Designing a minibinder against a Treponema PTS sugar transporter subunit IIA

The target is subunit IIA of a PTS sugar transporter from Treponema sp., possibly a single domain of the protein. Its site combines a helical surface with a neighboring loop and strand, where hydrophobic side chains lie among several lysines. The binder is a helical protein of 74 residues. All structures and outcomes here are model predictions, not experimental results.

Target sequence: MFLGKIFNPKAIKLDLESDFKDEVFEELIEVLVSSEPSLNRNEILFALQERERLMSTGIKKGVALPHCKIKGIQGVRGAIGVSQKGIEYNALDLNPVHLIFMIVASSEDSLGYLQVLKQLALILNERAFLQGILEQNTAVDVHELIKSYEKKMAEKKII

Starting binder: DGDDYYDEAIEMFAQIYMLLAFINDDGDDDDDEFEEIVDELDKIVKRLDKGELDDDDYEEILEALRELLRRLKR

In silico complex, binder last:
């Protein structure tokens, strides 16, 4: 249960208030900090913004995958946000973003970081996953859906 | 030096995975491309994890990653 541990229910916010990319970065950073107060807000924000300059992490189908590596932490943590109204994210397909998976990882474990992004790519490639996640009404239900699809992917031996 | 090459490779991997998530959006029924790219990325990850790569090794890896990016951005 890899993605299920990274995106626990406390890290899932279904009613994002932000209208713009930098606002949603700050909003989701607060979700992370509320569970792990030792995280450095400004370091995470700066790292996300620097990473974003290389290529927009808003890809397709209203999904964005902001991610960064920072020093002085262990492992990977993440947050999920949903915006029904949509966020002006400057996505590659020029559409608003409605679903965000934010990843903050240790700069000392680049291979672990890549494994998380690989697992996200696998689960997001399942068409029913995106539709299903946007239909959920609670963070617990989103979390259960992630765990269900992660189990399906493991059983298919696609990973 | 080697750290700069490594960081560049990691960045290209991240971009490739992000694009790979949506490779089948155009109604292409052939899922073999998704698996082919994942398998190729897994081989490169094993080379990076093994370590002790010289500049020529990194240039080979970076060129393979650039080709995958070009393929996904089409």
């Amino acid at each position: 249960m890899f993605l299920g541990k990274i995106f626990n229910p406390k890290a899932i916010k279904l009613d994002l208030e932000s209208d713009f990319k930098d606002e949603v970065f700050e909003e989701l950073i607060e979700v992370l900090v509320s569970s792990e107060p030792s995280l450095n807000r400004n370091e995470i924000l700066f790292a996300l913004q620097e990473r974003e300059r290389l290529m927009s992490t808003g890809i397709k189908k209203g999904v964005a995958l902001p991610h960064c590596k920072i020093k002085g932490i262990q492992g990977v943590r993440g947050a999920i946000g949903v915006s029904q109204k949509g966020i002006e994210y400057n996505a590659l397909d020029l559409n608003p973003v409605h679903l965000i998976f934010m990843i903050v990882a240790s700069s000392e474990d680049s291979l672990g970081y890549l494994q998380v992004l690989k697992q996200l790519a696998l689960i997001l490639n399942e068409r029913a996953f995106l539709q299903g996640i946007l239909e959920q009404n609670t963070a617990v239900d989103v979390h259960e859906l992630i765990k269900s699809y992660e189990k399906k992917m493991a059983e298919k031996k696609i990973i | 030096d080697g750290d700069d090459y490594y960081d560049e490779a990691i960045e290209m991997f991240a971009q490739i995975y992000m694009l790979l998530a949506f490779i089948n959006d155009d109604g292409d029924d052939d899922d073999d491309e998704f698996e082919e790219i994942v398998d190729e990325l897994d081989k490169i990850v094993k080379r990076l994890d093994k370590g002790e790569l010289d500049d020529d090794d990194y240039e080979e890896i970076l060129e393979a990653l650039r080709e995958l990016l070009r393929r996904l951005k089409r």

Each variant is compared with the parent sequence, meaning the best design so far. All mutations are in the binder.

1. How is Q15R, F22N, D25G expected to bind relative to the parent sequence? Binding is likely impaired. In the binder's first helix, F22 lies against target I59, K60, K61 and V63. Asparagine hydrogen-bonds to the target K60 backbone but gives up K61 and V63, while G25 loses the salt bridge to target K61. R15 still touches target M55. Reduced coverage of the loop is a plausible cause.

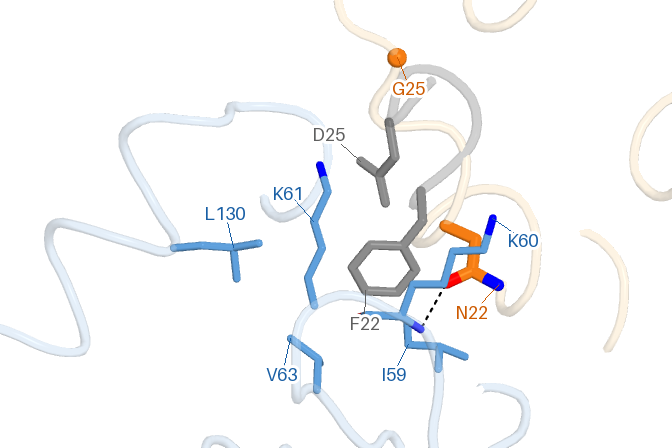
F22N and D25G with target I59, K60, K61, V63 and L130, showing old side chains in gray, new ones in orange and target residues in blue. The close-ups each come from a single predicted structure, whose polar contacts are dashed; the text counts only contacts that most of the models share.

2. Would F34V, D42P, V45L make the binder worse or better? Worse, the prediction says. All three sit in the second helix. V34 loses the phenylalanine's contacts with target L122 and N125, and P42 loses the salt bridge to target K118. Proline may also distort the helix. The closer packing of L45 on target L111 apparently cannot compensate.

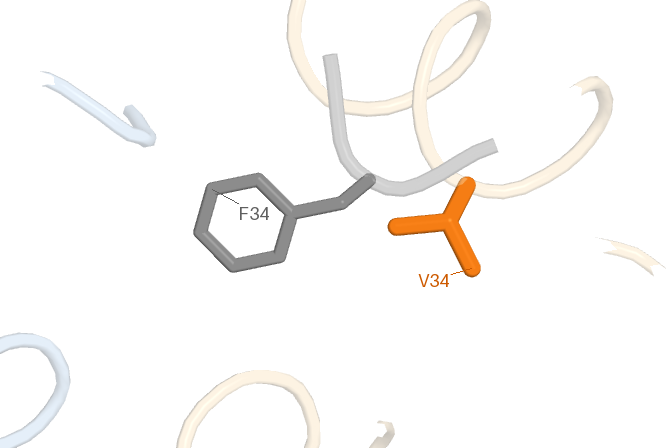
F34V, with the old binder laid onto the new pose and no target residue near enough to draw.

3. Is binding enhanced by Y17L, D25N, D42N? No, it is predicted to be diminished. In the first helix, L17 keeps target L114, L117 and K118 but falls short of A121. The asparagines remove the salt bridges to target K61 and K118, although N42 still hydrogen-bonds to the latter. Either the shorter side chain at 17 or the missing charges could be responsible.

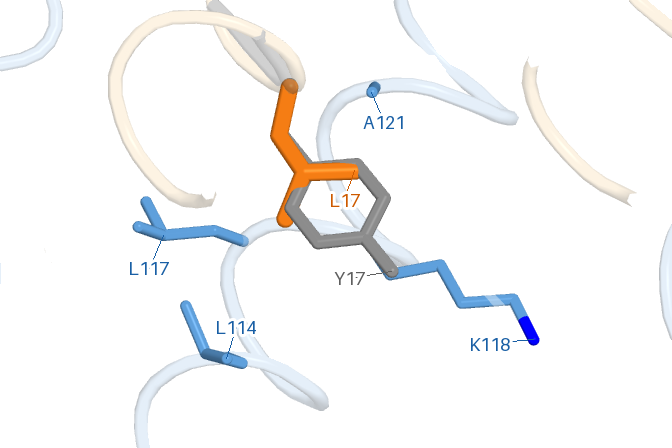
Y17L with target L114, L117, K118 and A121.

4. Is Y5M, D25L, K73M worth synthesizing if the goal is tighter binding? Yes, it is predicted to bind better. L25 trades the salt bridge with target K61 for packing against that residue, whose long aliphatic stem can suit a leucine. M73, in the third helix, settles on target M55, while position 5 makes no lasting contact before or after. Binder A14 and F22 also gain target Y113 and L65, respectively. Added nonpolar contact may explain the gain, though no single mutation can be credited. This variant becomes the parent sequence.

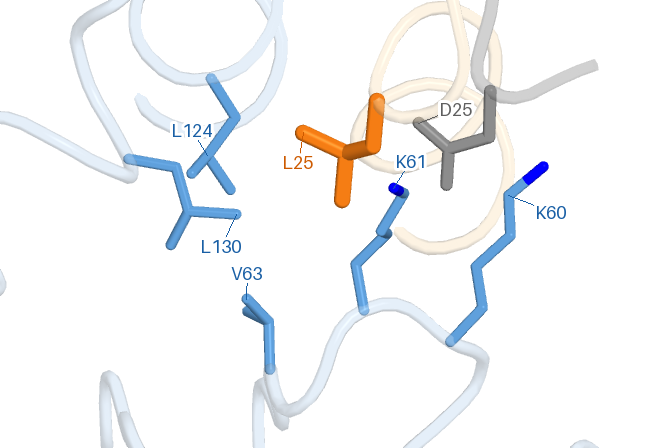
D25L with target K60, K61, V63, L124 and L130, with the old binder laid onto the new pose.

5. Is the effect of I10E, L25M, D26W on affinity enhancing, neutral or detrimental? Strongly detrimental, as modelled. I10, in the first helix, rests on target S110, Y113 and L114. Glutamate keeps these neighbors and adds a salt bridge to target K69 and a hydrogen bond to S110, but a charge may be costly on this partly hydrophobic patch. M25 adds target L130, while W26 loses the salt bridge to target K60.

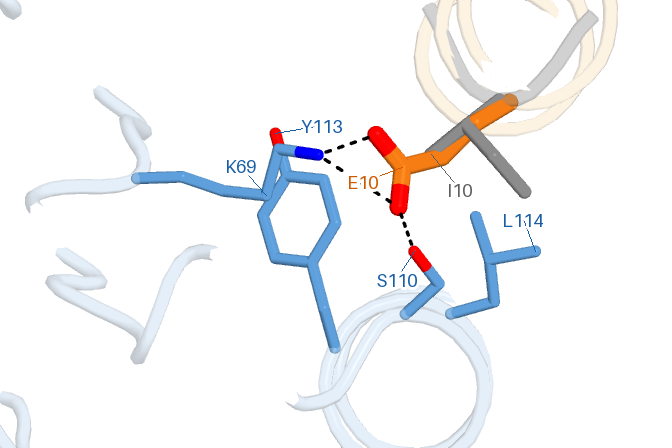
I10E with target K69, S110, Y113 and L114.

6. What binding outcome is expected for I10V, L19N, D42T? It is likely to be greatly impaired. V10 touches the same target residues as isoleucine, with one carbon fewer. Position 19 remains marginal, and T42 reduces the salt bridge with target K118 to a hydrogen bond. Binder A14 loses target Y113, and binder F22 loses target L65. Looser packing is possible, but the contacts do not readily explain so large a drop.

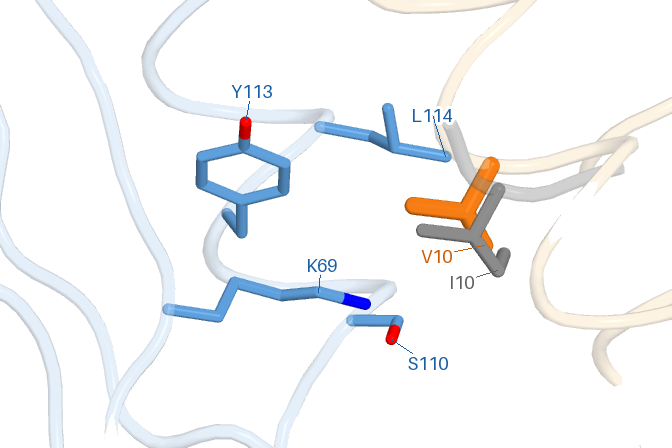
I10V with target K69, S110, Y113 and L114.

7. Hypothetically, would F13Y, F22Y, V38I make binding worse or better? Worse, according to the model. Y13 stays on target L114, and I38 moves closer to target K118. Y22 keeps the ring's packing and hydrogen-bonds to the backbone of target T57, I59 and V63, while binder M73 leaves target M55. The contacts offer no clear explanation, although the new bonds may not repay the cost of taking a hydroxyl out of water.

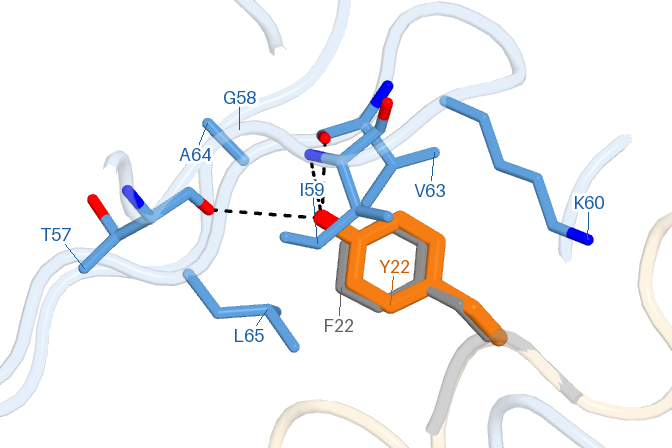
F22Y with target T57, G58, I59, K60, V63, A64 and L65.

8. Does F13I, I23K, N24G enhance binding? Yes, it is predicted to. I13 keeps target L114, K23 makes no lasting contact, and G24 gives up a hydrogen bond to target N125. The gains appear nearby: binder L25 now reaches target L124 and L130, and binder L19 meets target M55 as M73 leaves it. Glycine may let the end of the first helix adjust so that L25 seats more fully, but its effect is not isolated. This variant becomes the parent sequence.

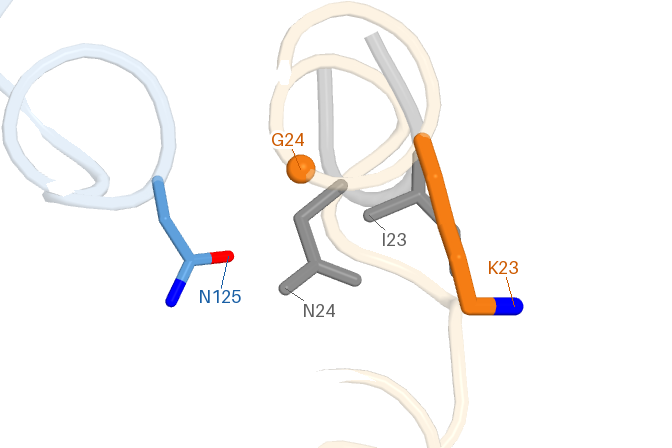
N24G and I23K with target N125.

9. Is L19I, L20R, A21P worth making for tighter binding? No, it is predicted to bind far worse. I19 keeps target M55, R20 only grazes the target, and P21 adds target L124 to the alanine's contact with A121. Proline lacks a backbone NH, however, and may disturb the main binding helix. Consistent with this, binder Y17 loses target L114 and binder M18 loses target H67.

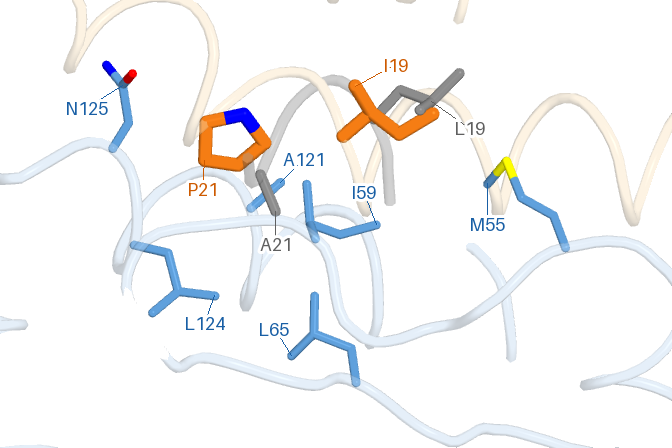
A21P and L19I with target M55, I59, L65, A121, L124 and N125.

10. How should the effect of Q15Y, L20Y, D49Q on affinity be classified? As detrimental, by prediction. The tyrosines fill marginal positions, Y15 against target M55 and Y20 against target A121 and N125, while Q49 stays on target L111. Meanwhile binder L19 loses M55, and binder F34 loses target L122 and N125. The new rings seem to displace existing contacts.

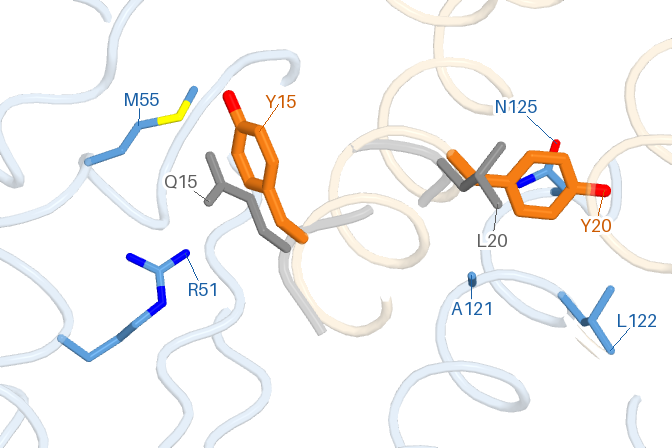
L20Y and Q15Y with target R51, M55, A121, L122 and N125.

11. How is Q15I, Y17W, L25E expected to compare with the parent sequence? Its binding is likely impaired. I15 picks up target M55, and W17 exchanges target L114 for A121. E25 forms a salt bridge with target K61 but abandons V63, L124 and L130. Together with variant 4, this suggests that hydrophobic packing at 25 is worth more than a charge pair.

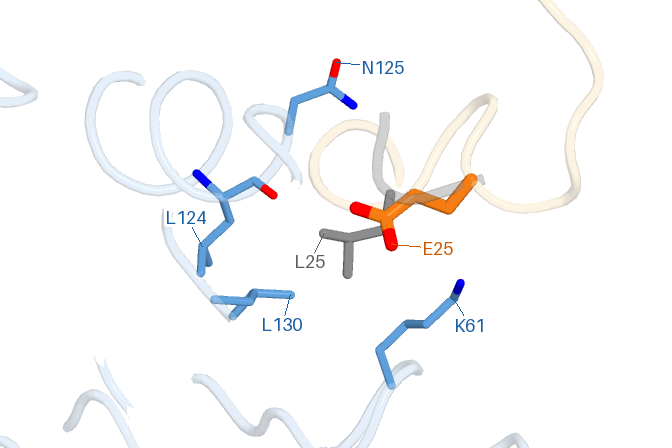
L25E with target K61, L124, N125 and L130, with the old binder laid onto the new pose.

12. Would M18I, D49E, M73H make the binder worse or better? Neither, as predicted binding is about the same. I18 loses target T57 but keeps L65 and H67, so a branched hydrophobic residue appears tolerable here. E49 stays on target L111, and H73 replaces a methionine that was scarcely in contact. The parent sequence is retained.

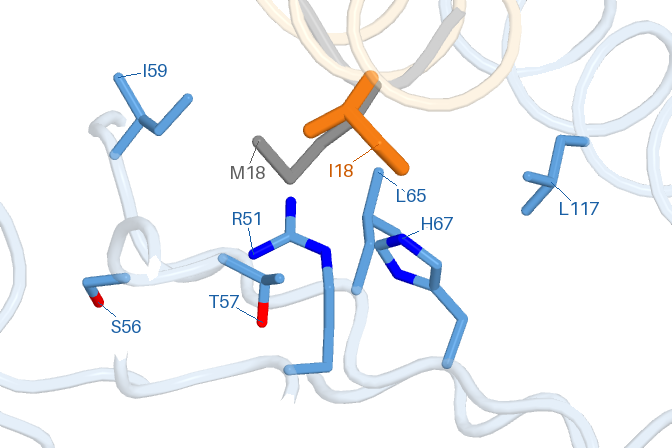
M18I with target R51, S56, T57, I59, L65, H67 and L117.

13. Is binding enhanced by I10Q, L20F, D26E? No, it is predicted to be greatly diminished. Q10 hydrogen-bonds to target K69 and S110 but loses Y113 and L114. F20 gains target A121 and L122, and E26 preserves the salt bridge to target K60. Glutamate, valine and glutamine at 10 all accompany large losses, suggesting that isoleucine's size and hydrophobicity both matter, although it is never mutated alone.

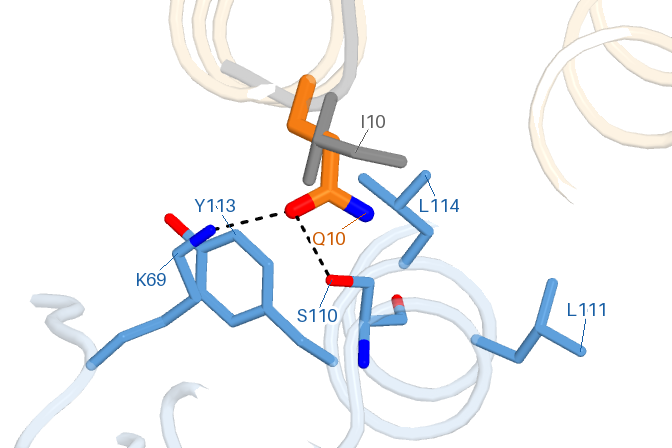
I10Q with target K69, S110, L111, Y113 and L114.

14. Is M18Y, L20M, L25V worth synthesizing for tighter binding? No, it probably binds worse in light of the prediction. Y18 leaves target L65 and H67 for M55 and I59, and hydrogen-bonds to the S56 backbone. Its ring may not fit where methionine and isoleucine do. V25 keeps target L124 and L130 but trades K61 and V63 for I59 and K60, while M20 remains marginal.

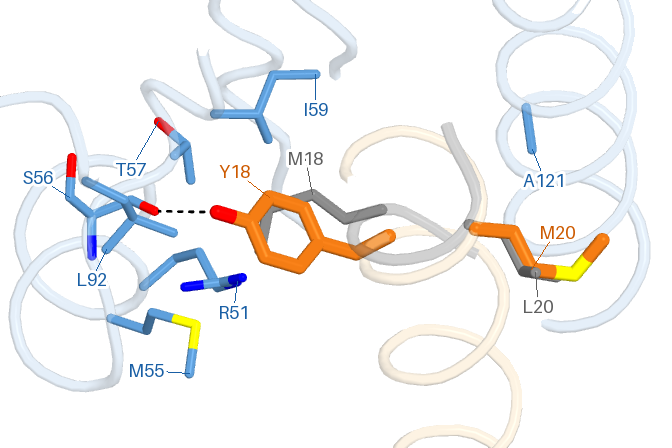
M18Y and L20M with target R51, M55, S56, T57, I59, L92 and A121.

15. Is A14W, Y17Q, V38Y enhancing, neutral or detrimental for affinity? The prediction is strongly detrimental. Where A14 rests on target Y113, tryptophan spreads across target M55, T57, I59, H67 and L117. The binder shifts, and its M18 loses T57 and H67, which suggests crowding. Q17 also gives up target L114 and L117, while Y38 hardly reaches the target.

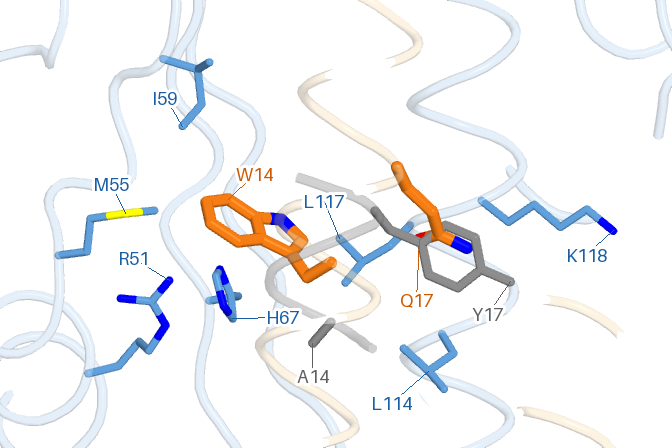
A14W and Y17Q with target R51, M55, I59, H67, L114, L117 and K118.

16. What binding outcome is expected for F22I, F34N, D42E? It is likely impaired. I22 keeps target I59 and K60 but loses G58, V63 and L65, and N34 loses target A121, L122 and N125. Since E42 preserves the salt bridge to target K118, removal of the two aromatic rings is the likelier cause.

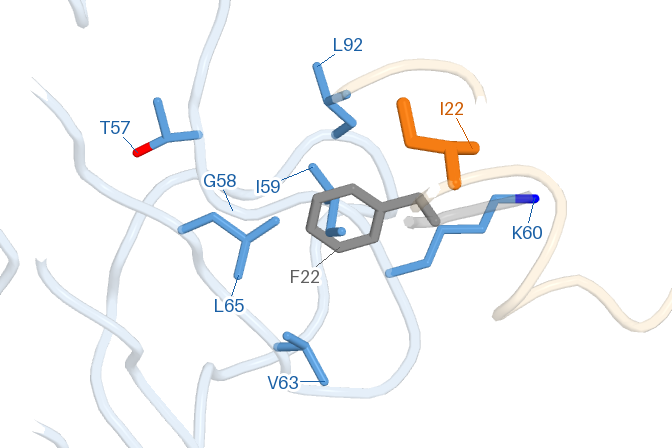
F22I with target T57, G58, I59, K60, V63, L65 and L92.

The best design is variant 8, which carries Y5M, F13I, I23K, N24G, D25L and K73M. It is predicted to bind better than the starting binder, and its interface is modelled with confidence.

Final binder: DGDDMYDEAIEMIAQIYMLLAFKGLDGDDDDDEFEEIVDELDKIVKRLDKGELDDDDYEEILEALRELLRRLMR

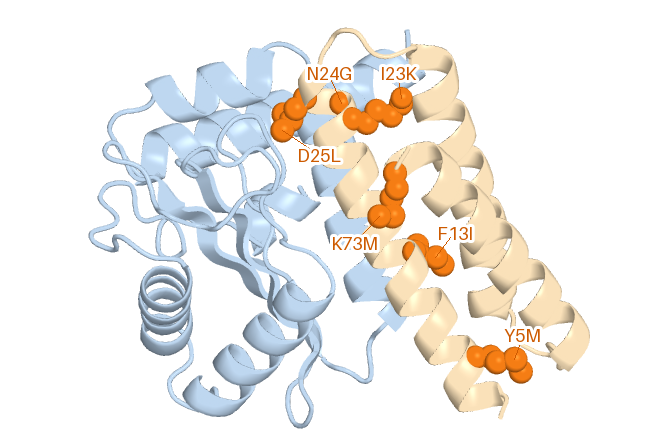
The whole final complex, with the target in pale blue, the binder in pale orange and side chains that differ from the start as orange spheres.

Because mutations always come in groups, preferences at individual positions are inferences. The predictions favor a largely hydrophobic face on the binder's first helix: isoleucine at 10 against target S110, Y113 and L114, a small residue at 14, and tyrosine at 17 against target L114, L117 and K118. Further along, they favor methionine or isoleucine at 18 against target L65 and H67, phenylalanine at 22 against the target loop, and leucine at 25 against target K61, V63, L124 and L130. Support comes from phenylalanine at 34 on target A121, L122 and N125, and from acidic residues at 26 and 42 paired with target K60 and K118.

The predictions disfavor proline within the binding helices, bulky rings at 14, 18 or 20, and smaller or more polar replacements at 10, 17, 22 and 34. On this target, they generally favor keeping well-fitted hydrophobic packing over trading it for a new hydrogen bond or salt bridge.